Side-chain changes in a minibinder against UPF0102 protein COU51_00230

The target, UPF0102 protein COU51_00230 from the Patescibacteria group: MLSVFVYLYERNMTEARKSLGKFGENLAVSFLKKKGYKILERNFVISGFGEIDIICKKKDRVIFIEVRTKSNLLYGTPEESITPKKQQKLINLAHLYLDIKKWHFNKFAIDGIFIEKKGEEYEIRHLENMLECD

The starting design, a minibinder of 68 residues: QEPVRFFKVEINDNGKAIYFYEQDGVKKAQVGDVTMDGNTMRLRTIAILDIIDSEDDYEKALEIFNAR

The two are predicted to dock like this:
């Protein structure tokens, strides 16, 4: 009986977190489109290696986007929550994607888009060249 | 406090955003103005409506979203 209540509560919290993530990703796509980016992929899974939130293109550059959404800041800014391990994983995934597509000579960048609720407003910030890839 | 559950978000060509969510058992629609400042976009709230009668309240929210 009690384990069923705990299970349902945890599932509801998980569903809410997933919906927040999806909300943030949808805002990020809208933002990128307004800035003239072309969306190539969303939630691209490289089996056995991980997932890339958004892959887009502007001019001759392929841009890999990490999206972070927070209601409250525990560590100052949302960009400070990206660990060195996650940073290296993003770099590895970017290289794998380019290899899969046979785009060995394309310029690329890894950017962050950070969504934060400030009072009754949402703020979406784009940090270009978040990670040094070259 | 129960977590907010988001269902949908849309931004139109008139610089408005609408998103739908549930908070404390109440379904809501929120409309905001979209502003861009370099690498920052902001959604400033115009209206928040409770969705009680789903068709009528939904259409009212869309009227605000589509207003010029």
């Amino acid at each position: 009986m009690l384990s069923v209540f705990v299970y349902l509560y945890e599932r509801n919290m998980t569903e809410a977190r997933k919906s927040l993530g999806k909300f943030g990703e949808n805002l990020a796509v809208s933002f990128l489109k307004k800035k003239g980016y072309k969306i190539l992929e969303r939630n691209f899974v490289i089996s056995g290696f991980g997932e890339i939130d958004i892959i887009c293109k502007k001019k001759d550059r392929v841009i890999f986007i990490e999206v972070r959404t927070k209601s409250n800041l525990l560590y100052g800014t949302p960009e400070e929550s990206i660990t060195p391990k996650k940073q290296q994983k993003l770099i590895n995934l970017a290289h794998l994607y380019l290899d899969i597509k046979k785009w060995h000579f394309n310029k690329f960048a890894i950017d962050g888009i950070f969504i934060e609720k400030k009072g009754e407003e949402y703020e979406i910030r784009h940090l270009e060249n978040m990670l040094e890839c070259d | 406090q129960e977590p907010v559950r988001f269902f949908k978000v849309e931004i139109n060509d008139n610089g408005k955003a609408i998103y739908f969510y549930e908070q404390d058992g109440v379904k809501k629609a929120q409309v905001g103005d979209v502003t861009m400042d370099g690498n920052t976009m902001r959604l400033r709230t115009i209206a928040i409506l409770d969705i009680i009668d789903s068709e009528d309240d939904y259409e009212k929210a869309l009227e605000i979203f589509n207003a010029r």

The site on the target had a helical part, from Asn12 to Lys35, and a strand with flanking loops, from Lys117 to Glu128. Phe23, Leu27, Phe31, Tyr122 and Ile124 supplied hydrophobic surface, accompanied by glutamates and lysines. The binder's first strand lay against the helical part, while its fourth strand paired with the target's strand through backbone hydrogen bonds. All structures here were computed, and every effect on binding came from a calculated interface score rather than an experiment.

1. The first step applied P3W/N39S to the starting design. Both were binder loop positions: Pro3 rested against target Met13 and Ala16, and Asn39 hydrogen-bonded to target Lys35, Glu128 and the backbone of His126. Predicted binding was much weaker, and the changes were dropped. No reliable bound structure emerged. Serine may have been too short to reach the asparagine's partners, or tryptophan too bulky for the proline's place.

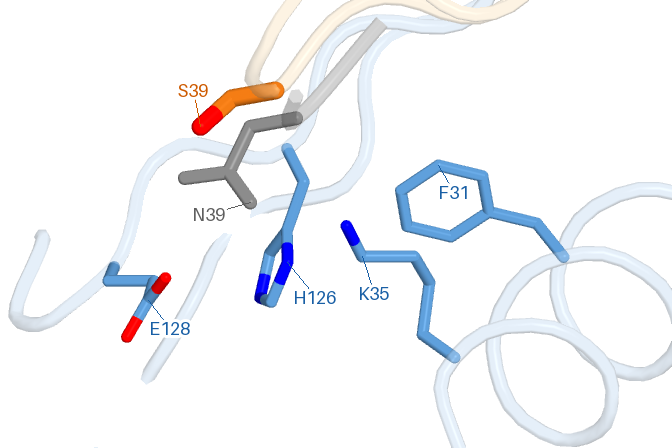
Binder change N39S, with the old side chain in gray, the new one in orange, and target Phe31, Lys35, His126 and Glu128 in blue. These views use one predicted model apiece and draw its polar contacts as dashes; the text counts only contacts that most of the models share.

2. P3M/M41Q replaced the same proline along with Met41, a fourth-strand residue that lay against target Phe31 and Ile124 and shared a backbone hydrogen bond with the latter. The pair was far inferior to the starting design by the score, and the binder could not be placed with confidence. Glutamine is about as long as methionine, but its polar amide would plausibly be unwelcome between hydrophobic neighbors. Losing the proline could also have contributed.

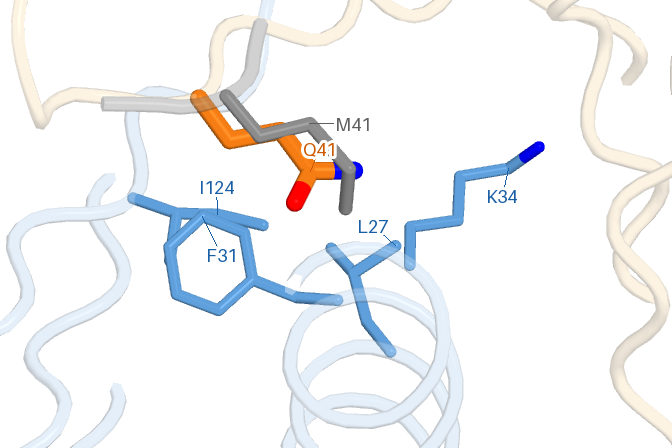
Binder change M41Q beside target Leu27, Phe31, Lys34 and Ile124.

3. Next came V4F/V9T. Binder Val4, in a loop, only grazed target Ala16 and Ser19, whereas Val9, on the first strand, sat against Phe23, Asn26 and Leu27. This variant was predicted to bind far more weakly than the starting design and gave no dependable pose. Threonine keeps valine's shape but exchanges a methyl for a hydroxyl, perhaps a poor match for a largely nonpolar patch. Its effect could not be separated from that of the new phenylalanine.

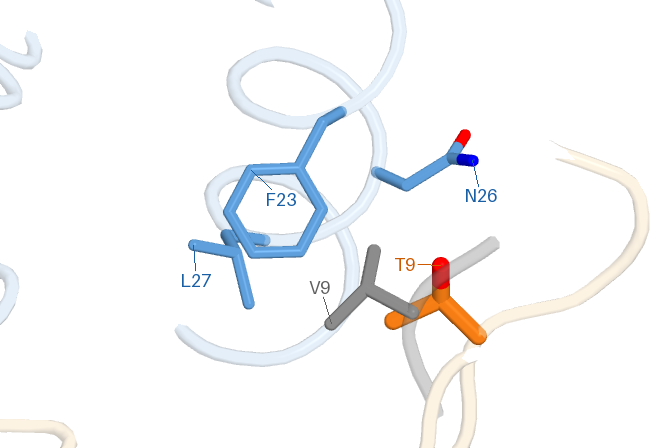
Binder change V9T with target Phe23, Asn26 and Leu27.

4. Q30E/N39R altered binder Gln30, a third-strand residue in marginal contact with target Glu120, and Asn39, the partner of target Lys35, His126 and Glu128. Predicted affinity was much lower, with the binding geometry left uncertain. Charge repulsion was one possible cause, since the glutamate would have been near Glu120 and the arginine near Lys35, although arginine could in principle have paired with Glu128.

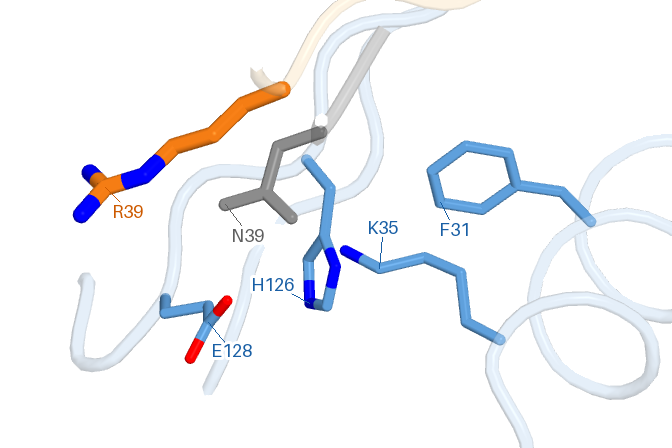
Binder change N39R among target Phe31, Lys35, His126 and Glu128.

5. F6Y/M41R involved two hydrophobic binder residues. Phe6, on the first strand, contacted target Ser19, Leu20 and Phe23 and hydrogen-bonded to Ser19 through its backbone, while Met41 covered Phe31 and Ile124. The combination was predicted to be strongly deleterious, and no trustworthy complex resulted. Putting a charge against that hydrophobic pair seemed a more drastic change than adding a hydroxyl to a ring, but this step did not isolate either.

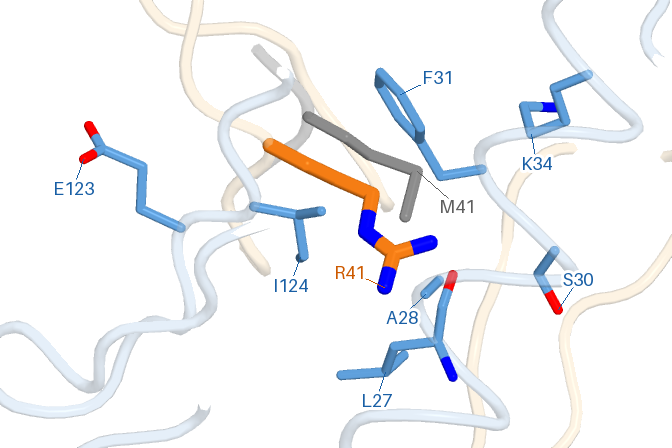
Binder change M41R, laid onto the earlier design's pose, with target residues including Leu27, Phe31, Lys34 and Ile124.

6. Both changes in M41I/R44S fell on the binder's fourth strand, where Met41 met target Phe31 and Ile124 and Arg44 formed a salt bridge with Glu121. By the score, the result was far inferior to the starting design. Its pose was too uncertain to interpret. Serine could not have kept the salt bridge, and isoleucine, though hydrophobic, branches close to the backbone and may have lacked methionine's reach.

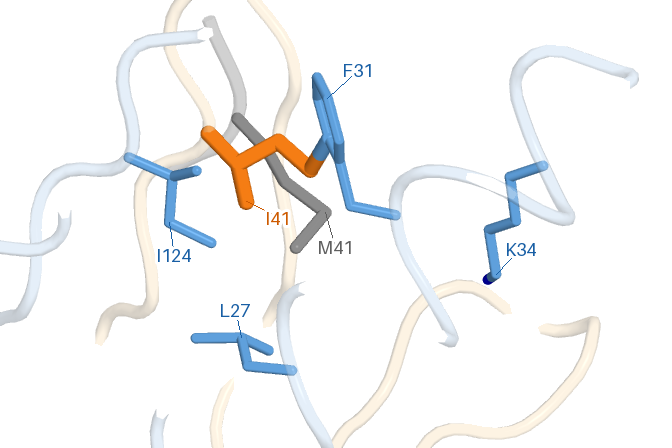
Binder change M41I next to target Leu27, Phe31, Lys34 and Ile124.

7. F6W/N39I enlarged the binder ring that faced target Ser19, Leu20 and Phe23, and replaced the amide that bonded to Lys35 and Glu128. Predicted binding was far weaker, without a credible bound arrangement. An isoleucine side chain cannot form hydrogen bonds, so the loop probably lost polar contacts, and tryptophan may also have crowded the target helix.

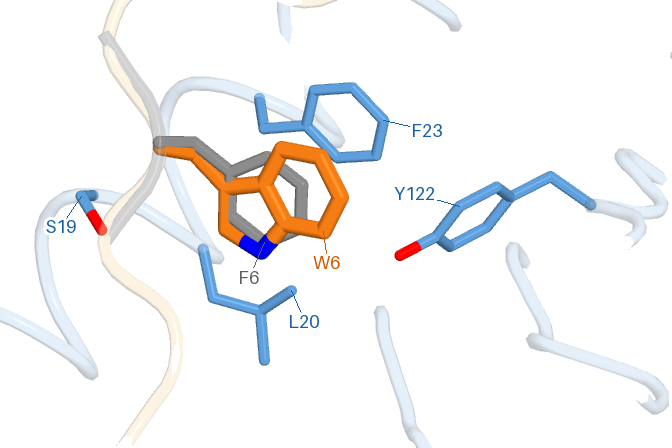
Binder change F6W, superimposed on the earlier design's pose, with target Ser19, Leu20, Phe23 and Tyr122.

8. F6Y/M41I recombined two earlier changes, at binder Phe6 beside target Leu20 and Phe23 and at Met41 beside Phe31 and Ile124. The variant had much lower predicted affinity than the starting design, and its placement was unresolved. With Arg44 retained this time, the lost salt bridge of step 6 could not be the explanation. Suspicion therefore grew around replacing Met41, although that was never done alone.

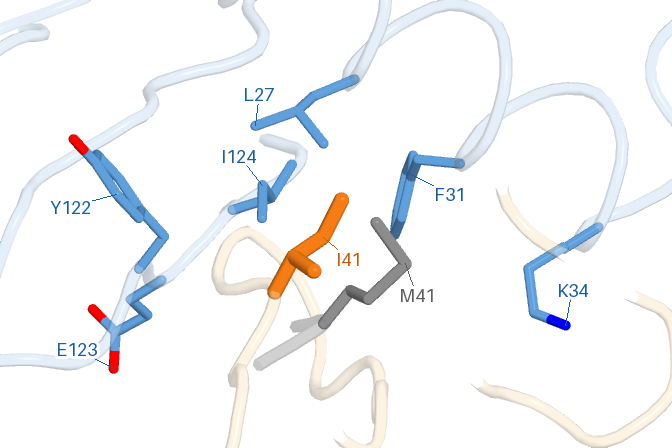
Binder change M41I, laid onto the earlier design's pose, with target residues including Leu27, Phe31, Tyr122 and Ile124.

9. V9I/Y19F added a carbon to binder Val9, which touched target Phe23, Asn26 and Leu27, and removed the hydroxyl from second-strand Tyr19, which touched Phe23 and Tyr122. These changes were predicted to be highly deleterious. Both new residues kept the same partners, but elsewhere binder Pro3, Arg5 and Phe6 lost their packing against target Met13, Ala16 and Ser19, respectively. The extra bulk at position 9 may have nudged the binder's N-terminal stretch away from the helix, though the local contacts did not explain so large an effect.

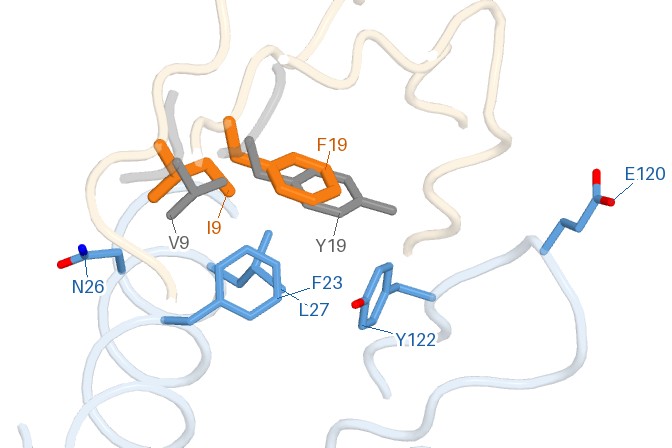
Binder changes V9I/Y19F with target Phe23, Asn26, Leu27, Glu120 and Tyr122.

10. Y19F/L43E again changed the tyrosine facing target Phe23 and Tyr122, now together with binder Leu43. That fourth-strand residue contacted target Leu27 and Tyr122 and paired with the Tyr122 backbone. The design was predicted to bind much more weakly than the starting one, and no reliable pose was found. Burying a carboxylate among nonpolar groups is costly and offered a likely reason, but Y19F could have shared the blame.

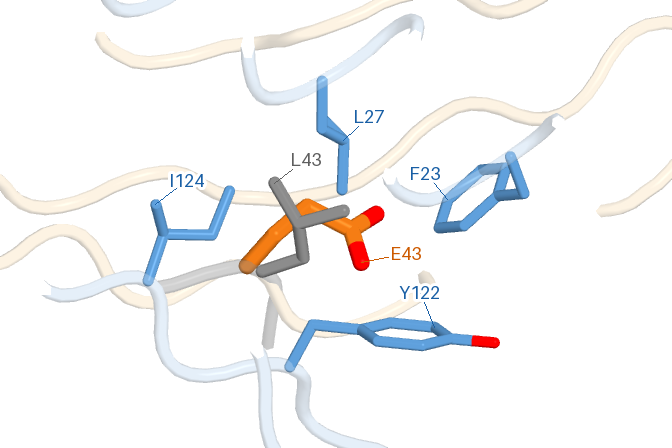
Binder change L43E near target Phe23, Leu27, Tyr122 and Ile124.

11. In F6W/I48D, the binder residues replaced were Phe6, against target Ser19, Leu20 and Phe23, and fourth-strand Ile48, which just brushed Glu120. The score rated this pair far inferior, and the complex could not be modelled with confidence. Aspartate might have repelled Glu120 or destabilized the binder's strand. Tryptophan, as in step 7, might have been too large.

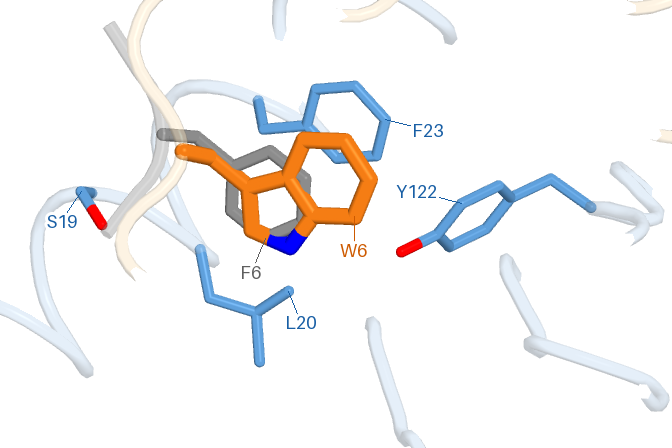
Binder change F6W, placed on the earlier design's pose, beside target Ser19, Leu20, Phe23 and Tyr122.

12. V9F/G38F introduced aromatic rings at binder Val9, the neighbor of target Phe23, Asn26 and Leu27, and at Gly38, a loop residue that scarcely reached Lys35. Predicted affinity was far lower, and there was no convincing pose to inspect. Phenylalanine could have overfilled the valine's space, or the loop could have needed a backbone conformation that only glycine adopts easily.

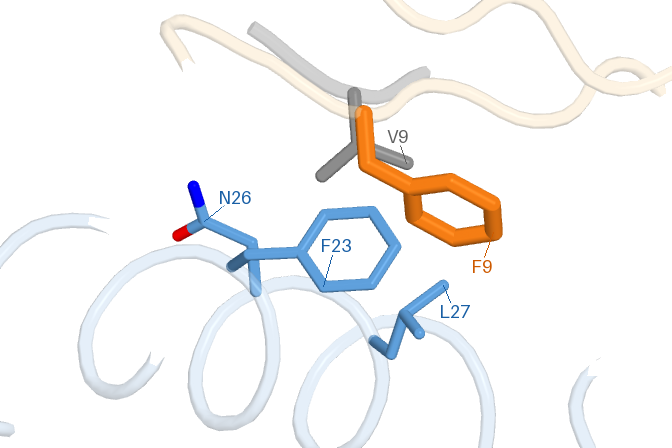
Binder change V9F, laid onto the earlier design's pose, with target Phe23, Asn26 and Leu27.

13. V9S/Y19F changed two binder residues that shared target Phe23, with Val9 also touching Asn26 and Leu27 and Tyr19 also touching Tyr122. Predicted binding was much weaker, so the starting design remained the best design so far. The bound geometry was uncertain, but serine presumably gave up hydrophobic contact. Y19F had now appeared in three unfavorable pairs, each time with another plausible cause.

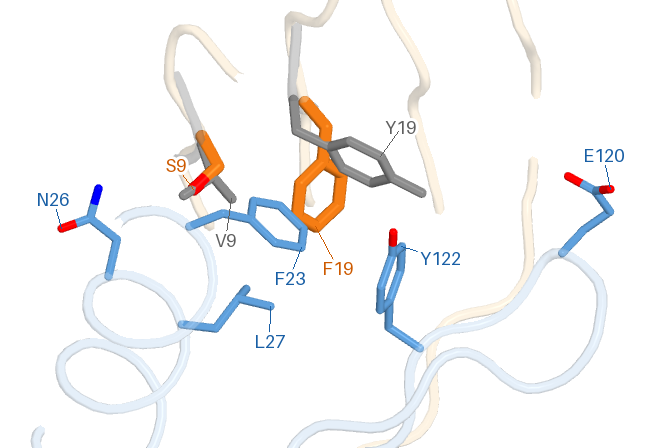
Binder changes V9S/Y19F, superimposed on the earlier design's pose, with target Phe23, Asn26, Leu27, Glu120 and Tyr122.

14. Y19I/G32L replaced binder Tyr19, against target Phe23 and Tyr122, and third-strand Gly32, which had no consistent contact with the target. This variant was superior by the score and became the best design so far. Ile19 kept both aromatic partners and Leu32 added a contact with Tyr122, while binder Arg5 stopped touching target Ala16. The smaller residue at position 19 may have made room for leucine, letting the two cover Tyr122 more fully. Leucine also suits a strand better than glycine does, but the credit belonged to the pair.

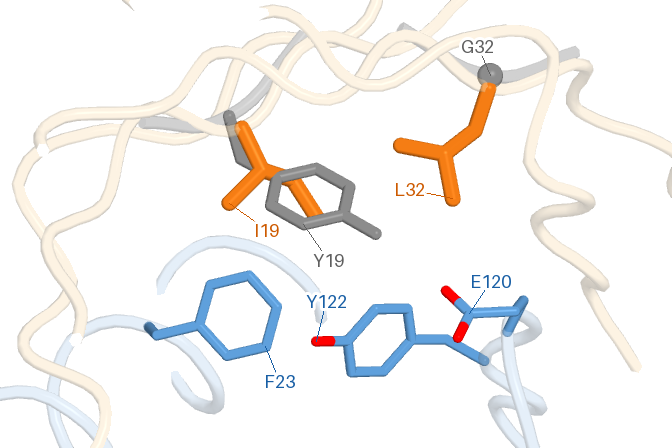
Binder changes Y19I/G32L with target Phe23, Glu120 and Tyr122.

15. V9S/L43T was made on the design carrying Y19I/G32L. There, binder Val9 touched target Phe23, Asn26 and Leu27, and Leu43 lay against Tyr122 and paired with its backbone. The changes were predicted to be severely deleterious and were not kept. Ser9 retained only Phe23. Thr43 kept the Tyr122 contacts and added hydrogen bonds to Glu121 and the Tyr122 backbone. Elsewhere, binder Ile11 reached target Leu27, Gln30 bonded to the Glu120 backbone, and Arg44 traded packing against Glu121 for a backbone hydrogen bond. The added polar contacts apparently could not make up for the hydrophobic surface removed.

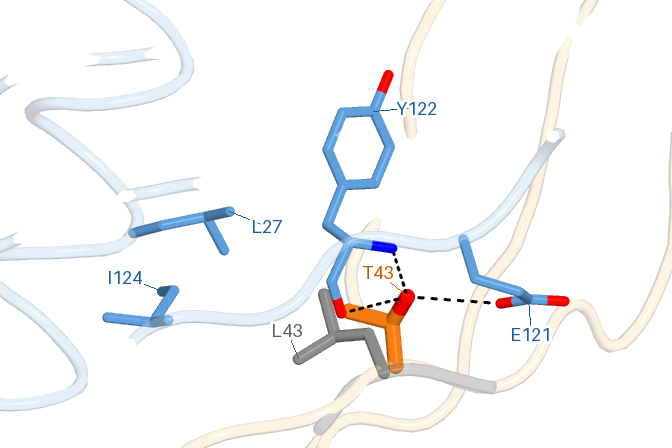
Binder change L43T beside target Leu27, Glu121, Tyr122 and Ile124.

16. F6Y/T45S was also built on the Y19I/G32L design. Binder Phe6 contacted target Ser19, Leu20 and Phe23, and fourth-strand Thr45 hydrogen-bonded to the Glu120 backbone. The variant was predicted to bind more tightly than the best design so far, and both changes were kept. Tyr6 preserved the old contacts and added both packing and a hydrogen bond with target Tyr122, whereas Ser45 only skimmed Glu120 and Glu121. Binder Gln30 now bonded to the Glu120 backbone and Ile48 settled against that residue, while Val9 lost contact with target Leu27. The new link to Tyr122 was a plausible source of the gain, though not an isolated one. It suggested that the losses in steps 5 and 8 came from replacing Met41, or that Tyr6 helped only alongside the other retained changes.

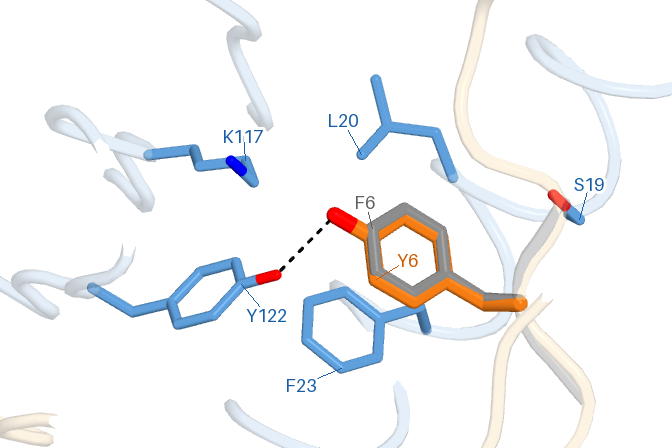
Binder change F6Y with target Ser19, Leu20, Phe23, Lys117 and Tyr122.

The best design overall carried F6Y/Y19I/G32L/T45S. It was superior to the starting design by the score, and its interface was predicted with confidence.

Its sequence: QEPVRYFKVEINDNGKAIIFYEQDGVKKAQVLDVTMDGNTMRLRSIAILDIIDSEDDYEKALEIFNAR

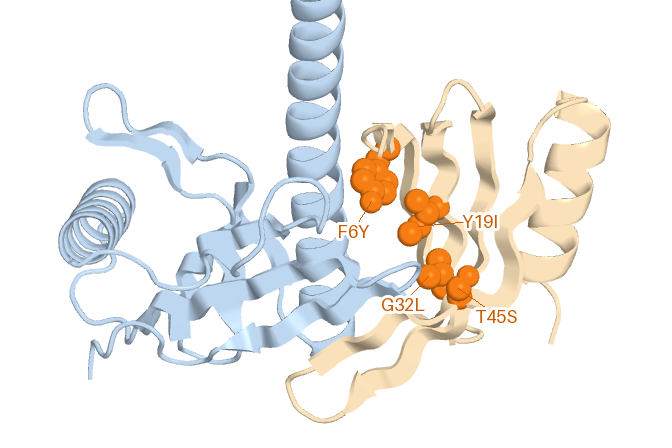
The whole final complex, with the target in pale blue, the binder in pale orange, and the side chains that differ from the start as orange spheres.

For this target, the predictions favored a binder that covered Phe23 and Tyr122 with well-fitted hydrophobic side chains. In the best design, that meant isoleucine at binder position 19, leucine at 32, and a tyrosine at 6 that could also hydrogen-bond to Tyr122. Valine was preferred at position 9, where every variant with a larger or more polar residue fared much worse.

They also favored keeping the binder's fourth strand paired with the target's strand, with Met41 against target Phe31 and Ile124 and Leu43 against Leu27, Tyr122 and Ile124. Around this core, binder Asn39 bonded to target Lys35, His126 and Glu128. Binder Met36 covered target Phe31, and Arg5 and Arg42 formed salt bridges with Glu15 and Glu123, although these three binder positions were never varied.

Because the changes always came in pairs, the cautions remained inferences. The predictions argued against polar or charged side chains at binder positions 9, 41 and 43, isoleucine at 41, tryptophan at 6, phenylalanine at 19, and replacing Pro3 or Asn39. Extra hydrogen bonds accompanied stronger predicted binding when the hydrophobic core was largely preserved, but did not rescue a design that had given up core side chains.